Edits to a minibinder against a Helicobacter pylori tetratricopeptide repeat protein

The target is a tetratricopeptide repeat protein from Helicobacter pylori.

Target sequence: MAEPNPKELFNLGMQSYDKQDFSKARKYFEKACDLNNGGGCSFLGDLYRSGDGVKQDLKKAAQFYSKACELKEGLGCKGLGELYYYGEGVKKDFKKALALLEKACDLKYGGGVWCFRDAV

Starting binder sequence: MSEIVERFLRILYILLNIDGPDPEFLREAFEKLKELLGGNEEFDVEEQVKIFKENPEKGVESVTEIFKRFLQ

Modelled complex:
Amino acid sequence: MAEPNPKELFNLGMQSYDKQDFSKARKYFEKACDLNNGGGCSFLGDLYRSGDGVKQDLKKAAQFYSKACELKEGLGCKGLGELYYYGEGVKKDFKKALALLEKACDLKYGGGVWCFRDAV
Amino acid sequence: MSEIVERFLRILYILLNIDGPDPEFLREAFEKLKELLGGNEEFDVEEQVKIFKENPEKGVESVTEIFKRFLQ
Repeated sequence: MAEPNPKELFNLGMQSYDKQDFSKARKYFEKACDLNNGGGCSFLGDLYRSGDGVKQDLKKAAQFYSKACELKEGLGCKGLGELYYYGEGVKKDFKKALALLEKACDLKYGGGVWCFRDAV
Repeated sequence: MSEIVERFLRILYILLNIDGPDPEFLREAFEKLKELLGGNEEFDVEEQVKIFKENPEKGVESVTEIFKRFLQ
């Protein structure tokens, strides 16, 4: 039997997430992240940050955001940057926050209002 | 567009998308902008932090004018 690939696992995670089945979404995002899907890692970080479908754990959120950012997922860089800005789960560090937010913009993460786009 | 211009715009975008940014974060951001301008002495980081904090729109105009003169 063919196993779902990382993109399919991420999409299943998003389908569960849209239905607000966060426990199911977490399971799919975990599998996607284990297979190095940056989106899966980023949304898994979001779940640990919010405590939806799992007990809130800001240190785990930072770890998953860090992995997402290493996988060049801009949303992961943005999430980690925000954790450093507020000192949530990590020691506050504005230099790291600025660098991560700038990297998120450079990666042109989708849907964000955090990055100016050169549309013209 | 040059890498310097892109980084300048990215940093301004970040600052404008944080509501009431911490003055220390503003300082870090403006220090980076000054570095992009080769340490331009006309760029007074503390002055730019003050202007931006009082009025973000004027702050953007102020640093942008310095940046434009640097690129001429």

All structures and outcomes here are computed predictions, and none has been tested by experiment.

When the first trial puts I11H and P21E into the binder, predicted affinity falls sharply. In the parent sequence, the best design so far, Ile11 in helix 1 rests against target Glu102, while Pro21 in the following loop only grazes target Tyr85. The variant cannot be placed reliably on the target, and neither edit can be blamed alone. Both are dropped.

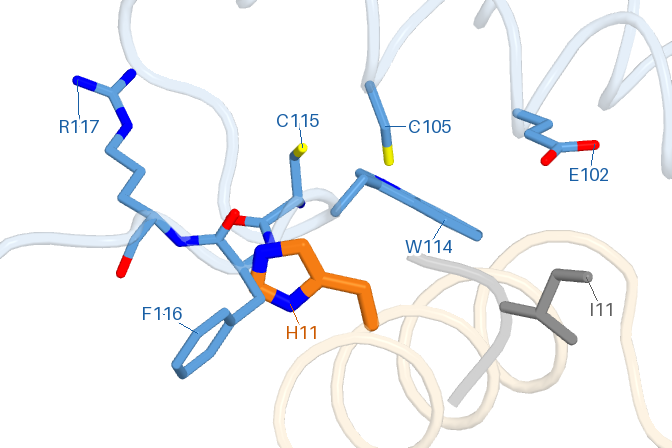
I11H near target Glu102, Cys105 and Trp114, with the old side chain in gray, the new one in orange and target residues in blue. Throughout, dashed lines are the polar contacts of just the one model drawn; the text goes by what most predictions agree on, which may be fewer bonds.

For M1A with F25L, predicted binding is much lower. Binder Met1 has no lasting contact, whereas Phe25 in helix 2 sits among target Tyr85, Phe94, Ala97 and Leu98. No dependable complex emerges for the variant. Disturbing that hydrophobic cluster is the likelier cause, though this trial does not separate the edits.

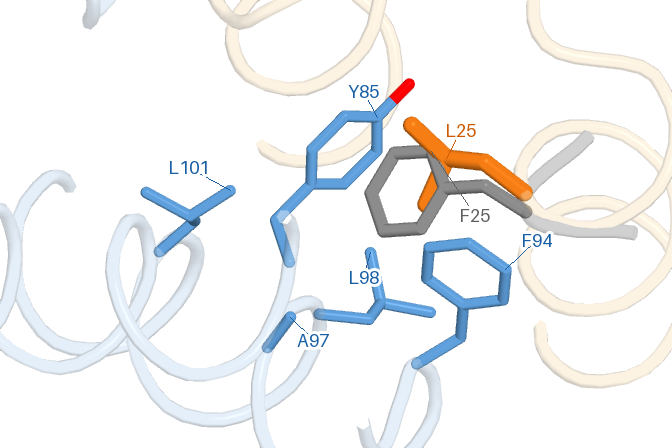
F25L among target Tyr85, Phe94, Ala97 and Leu98.

Introducing D22L greatly decreases predicted affinity. Binder Asp22, in the loop before helix 2, lies against target Phe94 and makes a backbone hydrogen bond to target Tyr85. With leucine, the binder's position becomes uncertain. Aspartate often stabilizes the start of a helix, so it may shape the backbone that makes this bond.

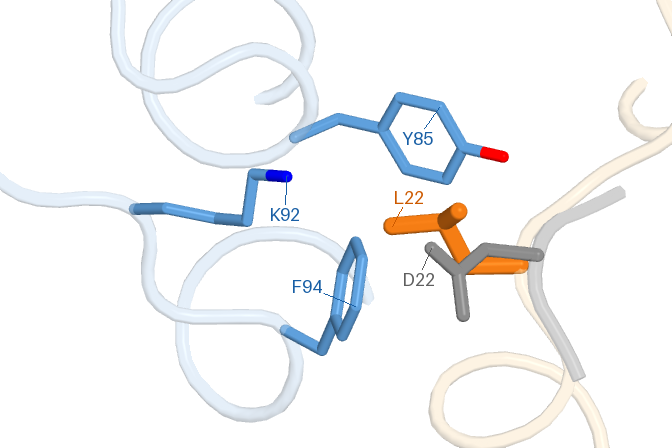
D22L beside target Tyr85, Lys92 and Phe94.

In the model, I11M renders the binder less sticky toward the target. Met11 keeps the contact with target Glu102 and reaches target Leu98, and binder Lys32 gains a salt bridge to Glu102, but binder Phe25 loses touch with target Ala97. The longer, more flexible side chain may unsettle the packing nearby. Ile11 stays.

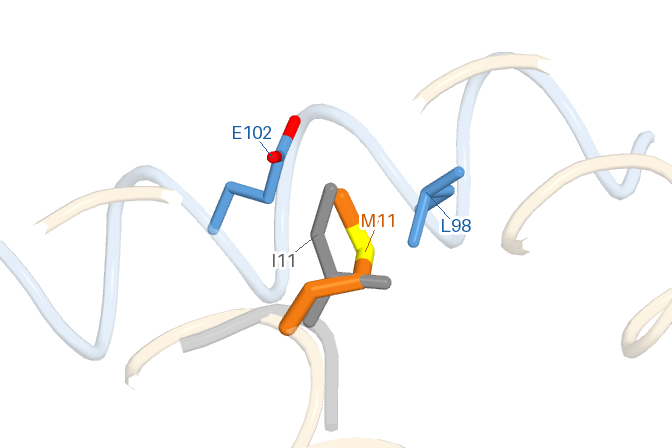
I11M beside target Leu98 and Glu102.

F25L alone is expected to leave the binder holding the target far less tightly. No convincing bound arrangement remains, so this edit is damaging even without M1A. Leucine is hydrophobic, but it presumably cannot replace a broad, flat ring against target Tyr85 and Phe94.

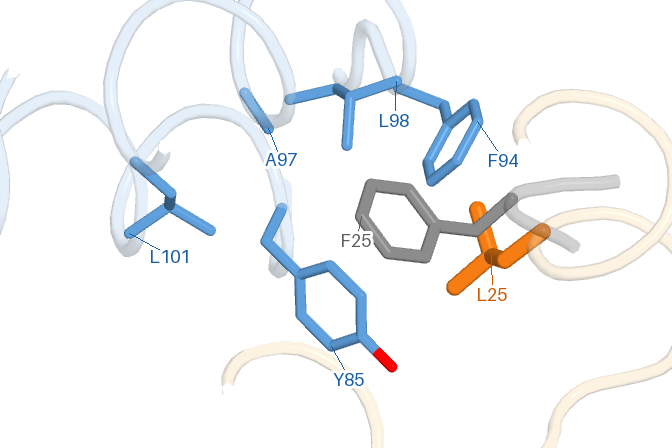
F25L with target Tyr85, Phe94, Leu98 and Leu101.

When F25H goes into the binder, computed affinity falls steeply, and the new contacts cannot be assigned. Histidine keeps a flat ring, but it is smaller and more polar than phenylalanine, which probably suits the hydrophobic surface around target Phe94 and Leu98 poorly.

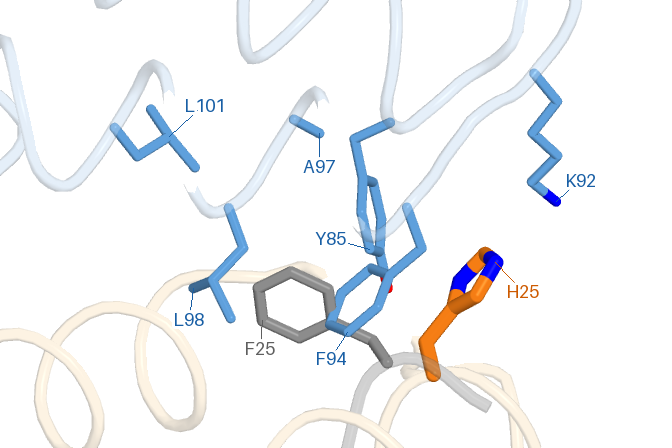
F25H among target Tyr85, Phe94, Ala97 and Leu98.

For E24P, modelled binding is far lower. Binder Glu24, early in helix 2, leans on target Phe94, and the proline variant has no well-defined placement. Proline may remove that side-chain contact or constrain the backbone next to binder Phe25.

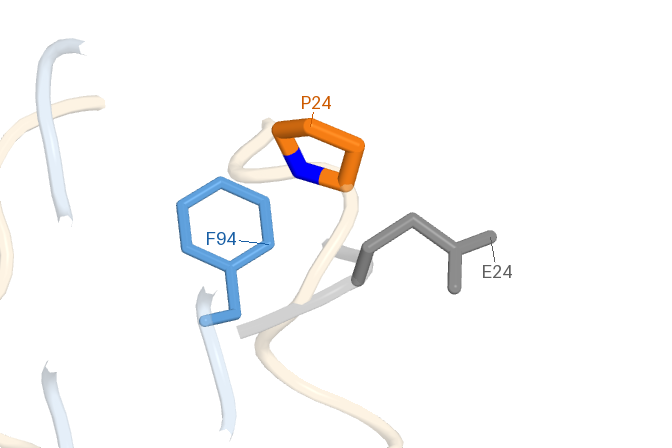
E24P beside target Phe94.

Introducing R7E and A29L together strongly decreases predicted affinity. Binder Arg7 in helix 1 forms a salt bridge with target Glu102, and Ala29 in helix 2 touches target Leu98. The variant gives no trustworthy structure of the complex. Charge repulsion at position 7 and crowding at position 29 are both plausible, and the trial cannot distinguish them.

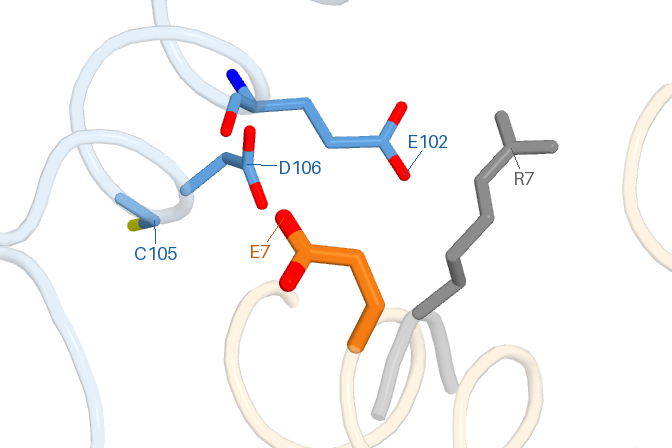
R7E near target Glu102, Cys105 and Asp106.

E28R renders the binder much less sticky in the prediction. Position 28 in helix 2 lies against target Lys95 both before and after, so the contacts alone do not explain the loss. A reasonable inference is that a positive side chain is less welcome than a negative one beside this lysine.

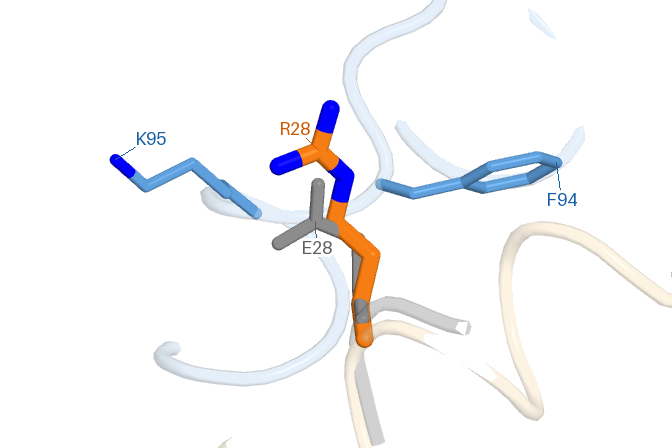
E28R beside target Phe94 and Lys95.

L9F with F25I is expected to loosen binding greatly. In the parent sequence, Leu9 in helix 1 meets Phe116 in a target loop, and Phe25 occupies the hydrophobic patch around target Phe94. The variant has no reliable docking position, and either edit could be responsible. The starting design remains the parent sequence.

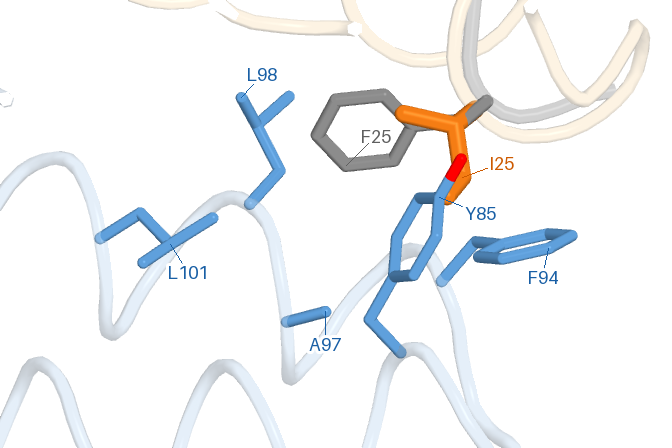
F25I among target Tyr85, Phe94, Ala97 and Leu98.

When you put K32Q into the binder, predicted affinity rises. Lys32 in helix 2 only brushes target Leu98, whereas Gln32 settles against it. Binder Ile14 also gains contact with Leu98, while binder Ala29 loses it. A shorter, uncharged side chain is probably easier to accommodate beside this hydrophobic residue. K32Q is carried forward in the new parent sequence.

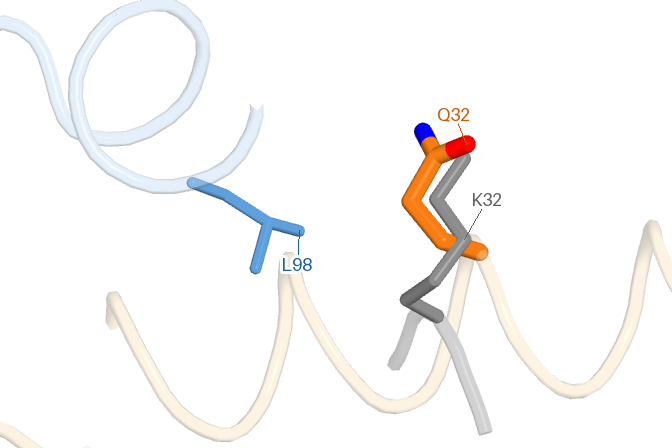
K32Q beside target Leu98.

For I11E, computed binding is much lower, with no clear bound position. Binder Ile11 lies against target Glu102, so glutamate would bring like charges together. Taken with I11M, this suggests that the site prefers a compact, branched, nonpolar side chain.

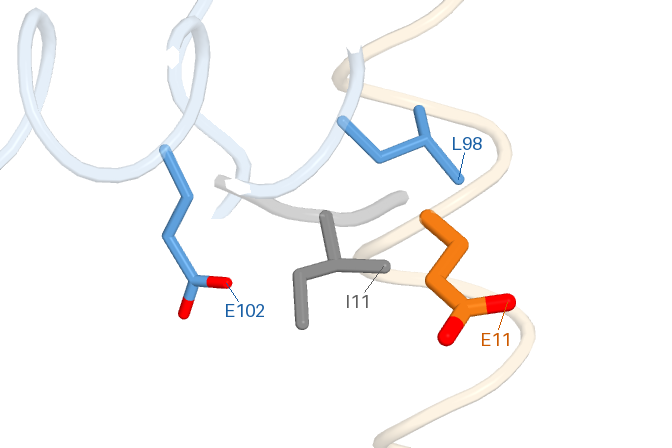
I11E beside target Leu98 and Glu102.

Introducing D22E decreases predicted affinity. Binder Glu22 retains the backbone hydrogen bond to target Tyr85 and the contact with target Phe94, and adds a salt bridge to target Lys92. These contacts do not account for the decline, though the longer side chain may support the loop less well. Asp22 stays.

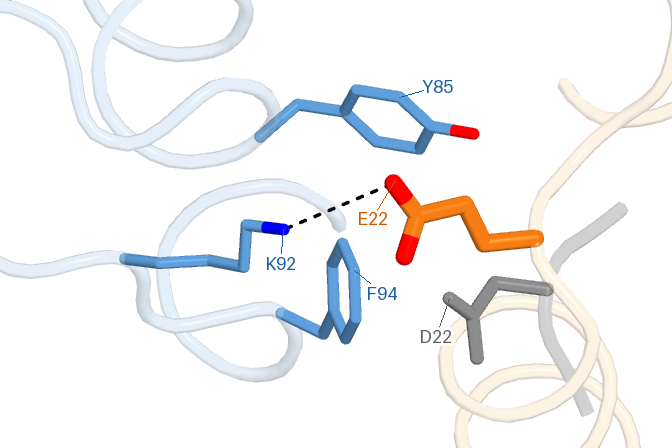
D22E with target Tyr85, Lys92 and Phe94.

As modelled, D22W makes the binder less sticky. Trp22 keeps the backbone hydrogen bond and spreads across target Tyr85, Tyr86, Lys92 and Phe94, but the binder shifts on the target. Leucine, glutamate and tryptophan all fall short of aspartate, which suggests that local geometry matters more here than added contact.

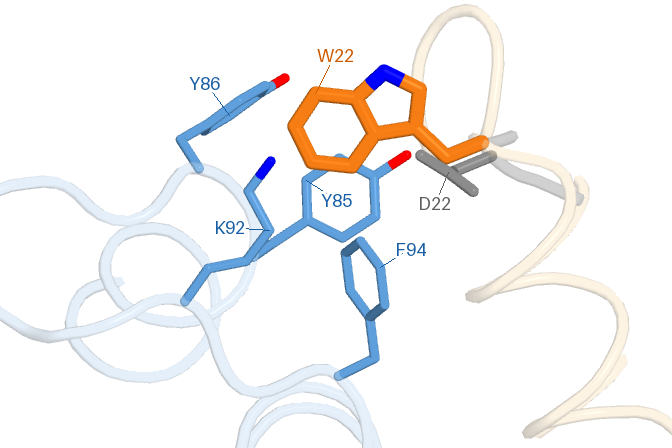
D22W among target Tyr85, Tyr86, Lys92 and Phe94.

Y13W with F25I is predicted to leave the binder far more weakly attached. In the current parent sequence, Tyr13 in helix 1 touches target Trp114, and Phe25 meets target Tyr85, Phe94 and Leu98. The variant's interface is too uncertain to read, and the effect of Trp13 itself remains unknown.

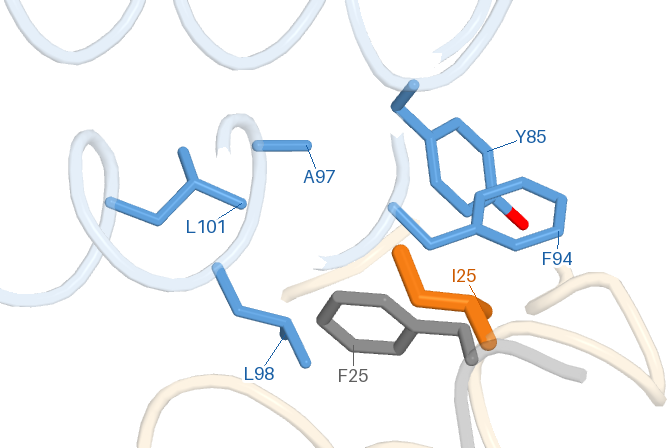
F25I with target Tyr85, Phe94, Leu98 and Leu101.

When D19L and F25V go in together, predicted affinity drops a long way, and no credible complex results. Binder Asp19 is a loop residue without a persistent target contact. Suspicion therefore falls on the small valine replacing the Phe25 ring, although an effect of Leu19 on the loop cannot be excluded.

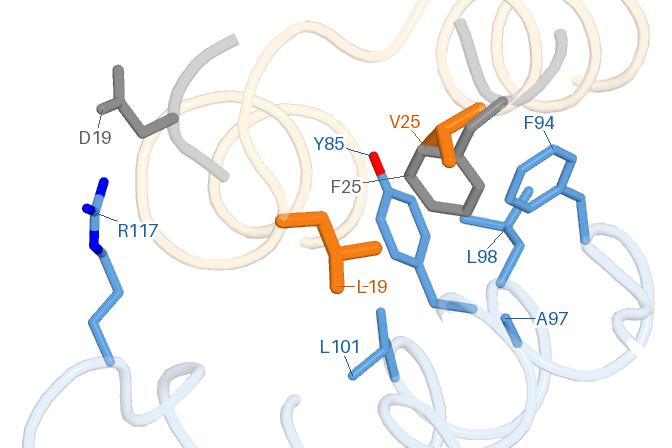
F25V and D19L with target Tyr85, Phe94, Leu98 and Arg117.

For F25I alone, modelled binding is far lower, again without a dependable placement. This edit could by itself account for the losses seen when it is paired with L9F or Y13W. Like leucine, isoleucine seems unable to match the fit of phenylalanine against target Tyr85, Phe94 and Leu98.

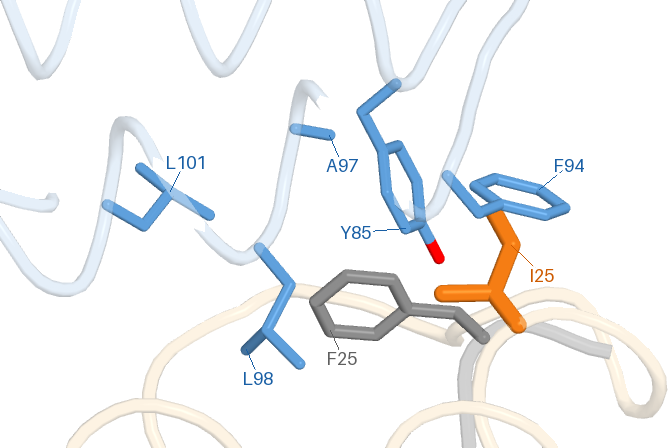
F25I beside target Tyr85, Phe94 and Leu98.

Introducing L9N and Y13S increases predicted affinity. Leu9 has no stable target contact in this parent sequence, but Asn9 lies against target Asp118, hydrogen bonds to it, and also bonds to the backbone of target Ala119 and Val120. Ser13 touches target Phe116, where Tyr13 meets Trp114. Binder Phe8 and Phe67 gain contact with Val120, while binder Ile14 loses target Leu98. The small serine may make room for the target's terminal loop while the asparagine amide holds it, but neither edit is tested alone. Both join the parent sequence.

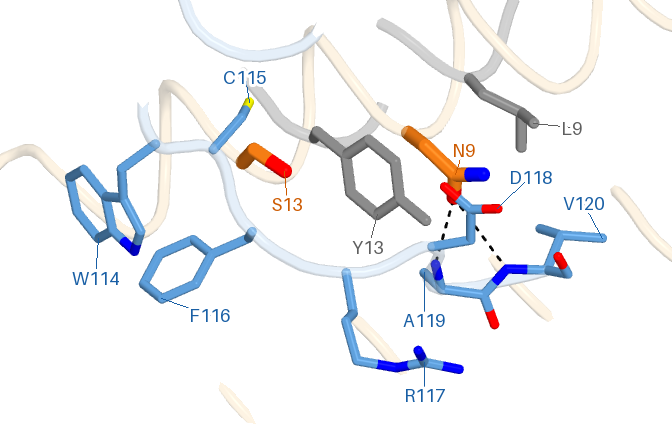
L9N and Y13S along target residues Trp114 to Val120.

I14V is expected to leave the binder holding the target about as tightly. Val14 in helix 1 keeps the contacts with target Leu101 and Glu102 and adds target Trp114, while binder Ala29 regains target Leu98. The site appears to tolerate a slightly smaller branched side chain, but with no clear gain Ile14 stays.

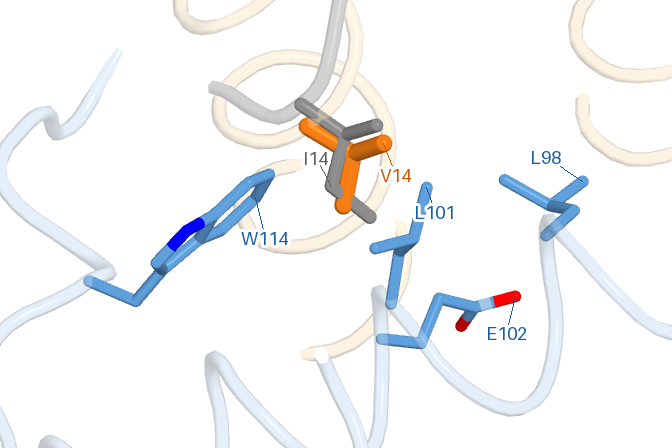
I14V among target Leu98, Leu101, Glu102 and Trp114.

The best design overall carries L9N, Y13S and K32Q. It fares far better than the starting design in the predictions, and its interface is modelled with confidence.

Final binder sequence: MSEIVERFNRILSILLNIDGPDPEFLREAFEQLKELLGGNEEFDVEEQVKIFKENPEKGVESVTEIFKRFLQ

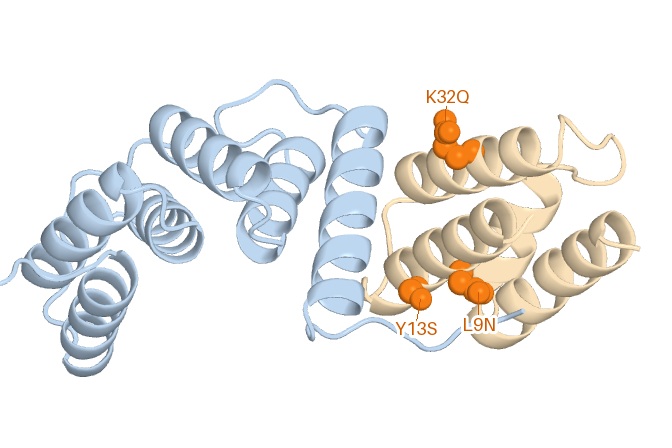
The whole final complex, with the target in pale blue, the binder in pale orange and the side chains changed by L9N, Y13S and K32Q as orange spheres.

The predictions favor a binder that sets Phe25 against target Tyr85, Phe94 and Leu98, supported by Ile18, Asp22 and Glu24, with acidic Glu28 beside target Lys95 and neutral Gln32 on Leu98. Along helix 1, the favored design keeps Arg7 and Arg10 paired with target Glu102 and Asp106, isoleucine at position 11, and a branched hydrophobic residue at position 14. Toward the target's terminal loop, the predictions prefer the small polar pair Asn9 and Ser13. Around that pair, binder Leu16 and Asn17 meet target Phe116 and Trp114, and binder Phe8 and Phe67 meet target Val120.

The predictions argue against aliphatic or polar replacements for binder Phe25, substitutes for Asp22, proline at position 24, methionine or glutamate at position 11, and arginine at position 28. Extra contacts alone are no reason to keep an edit, since I11M, D22E and D22W each add some and still lower predicted affinity.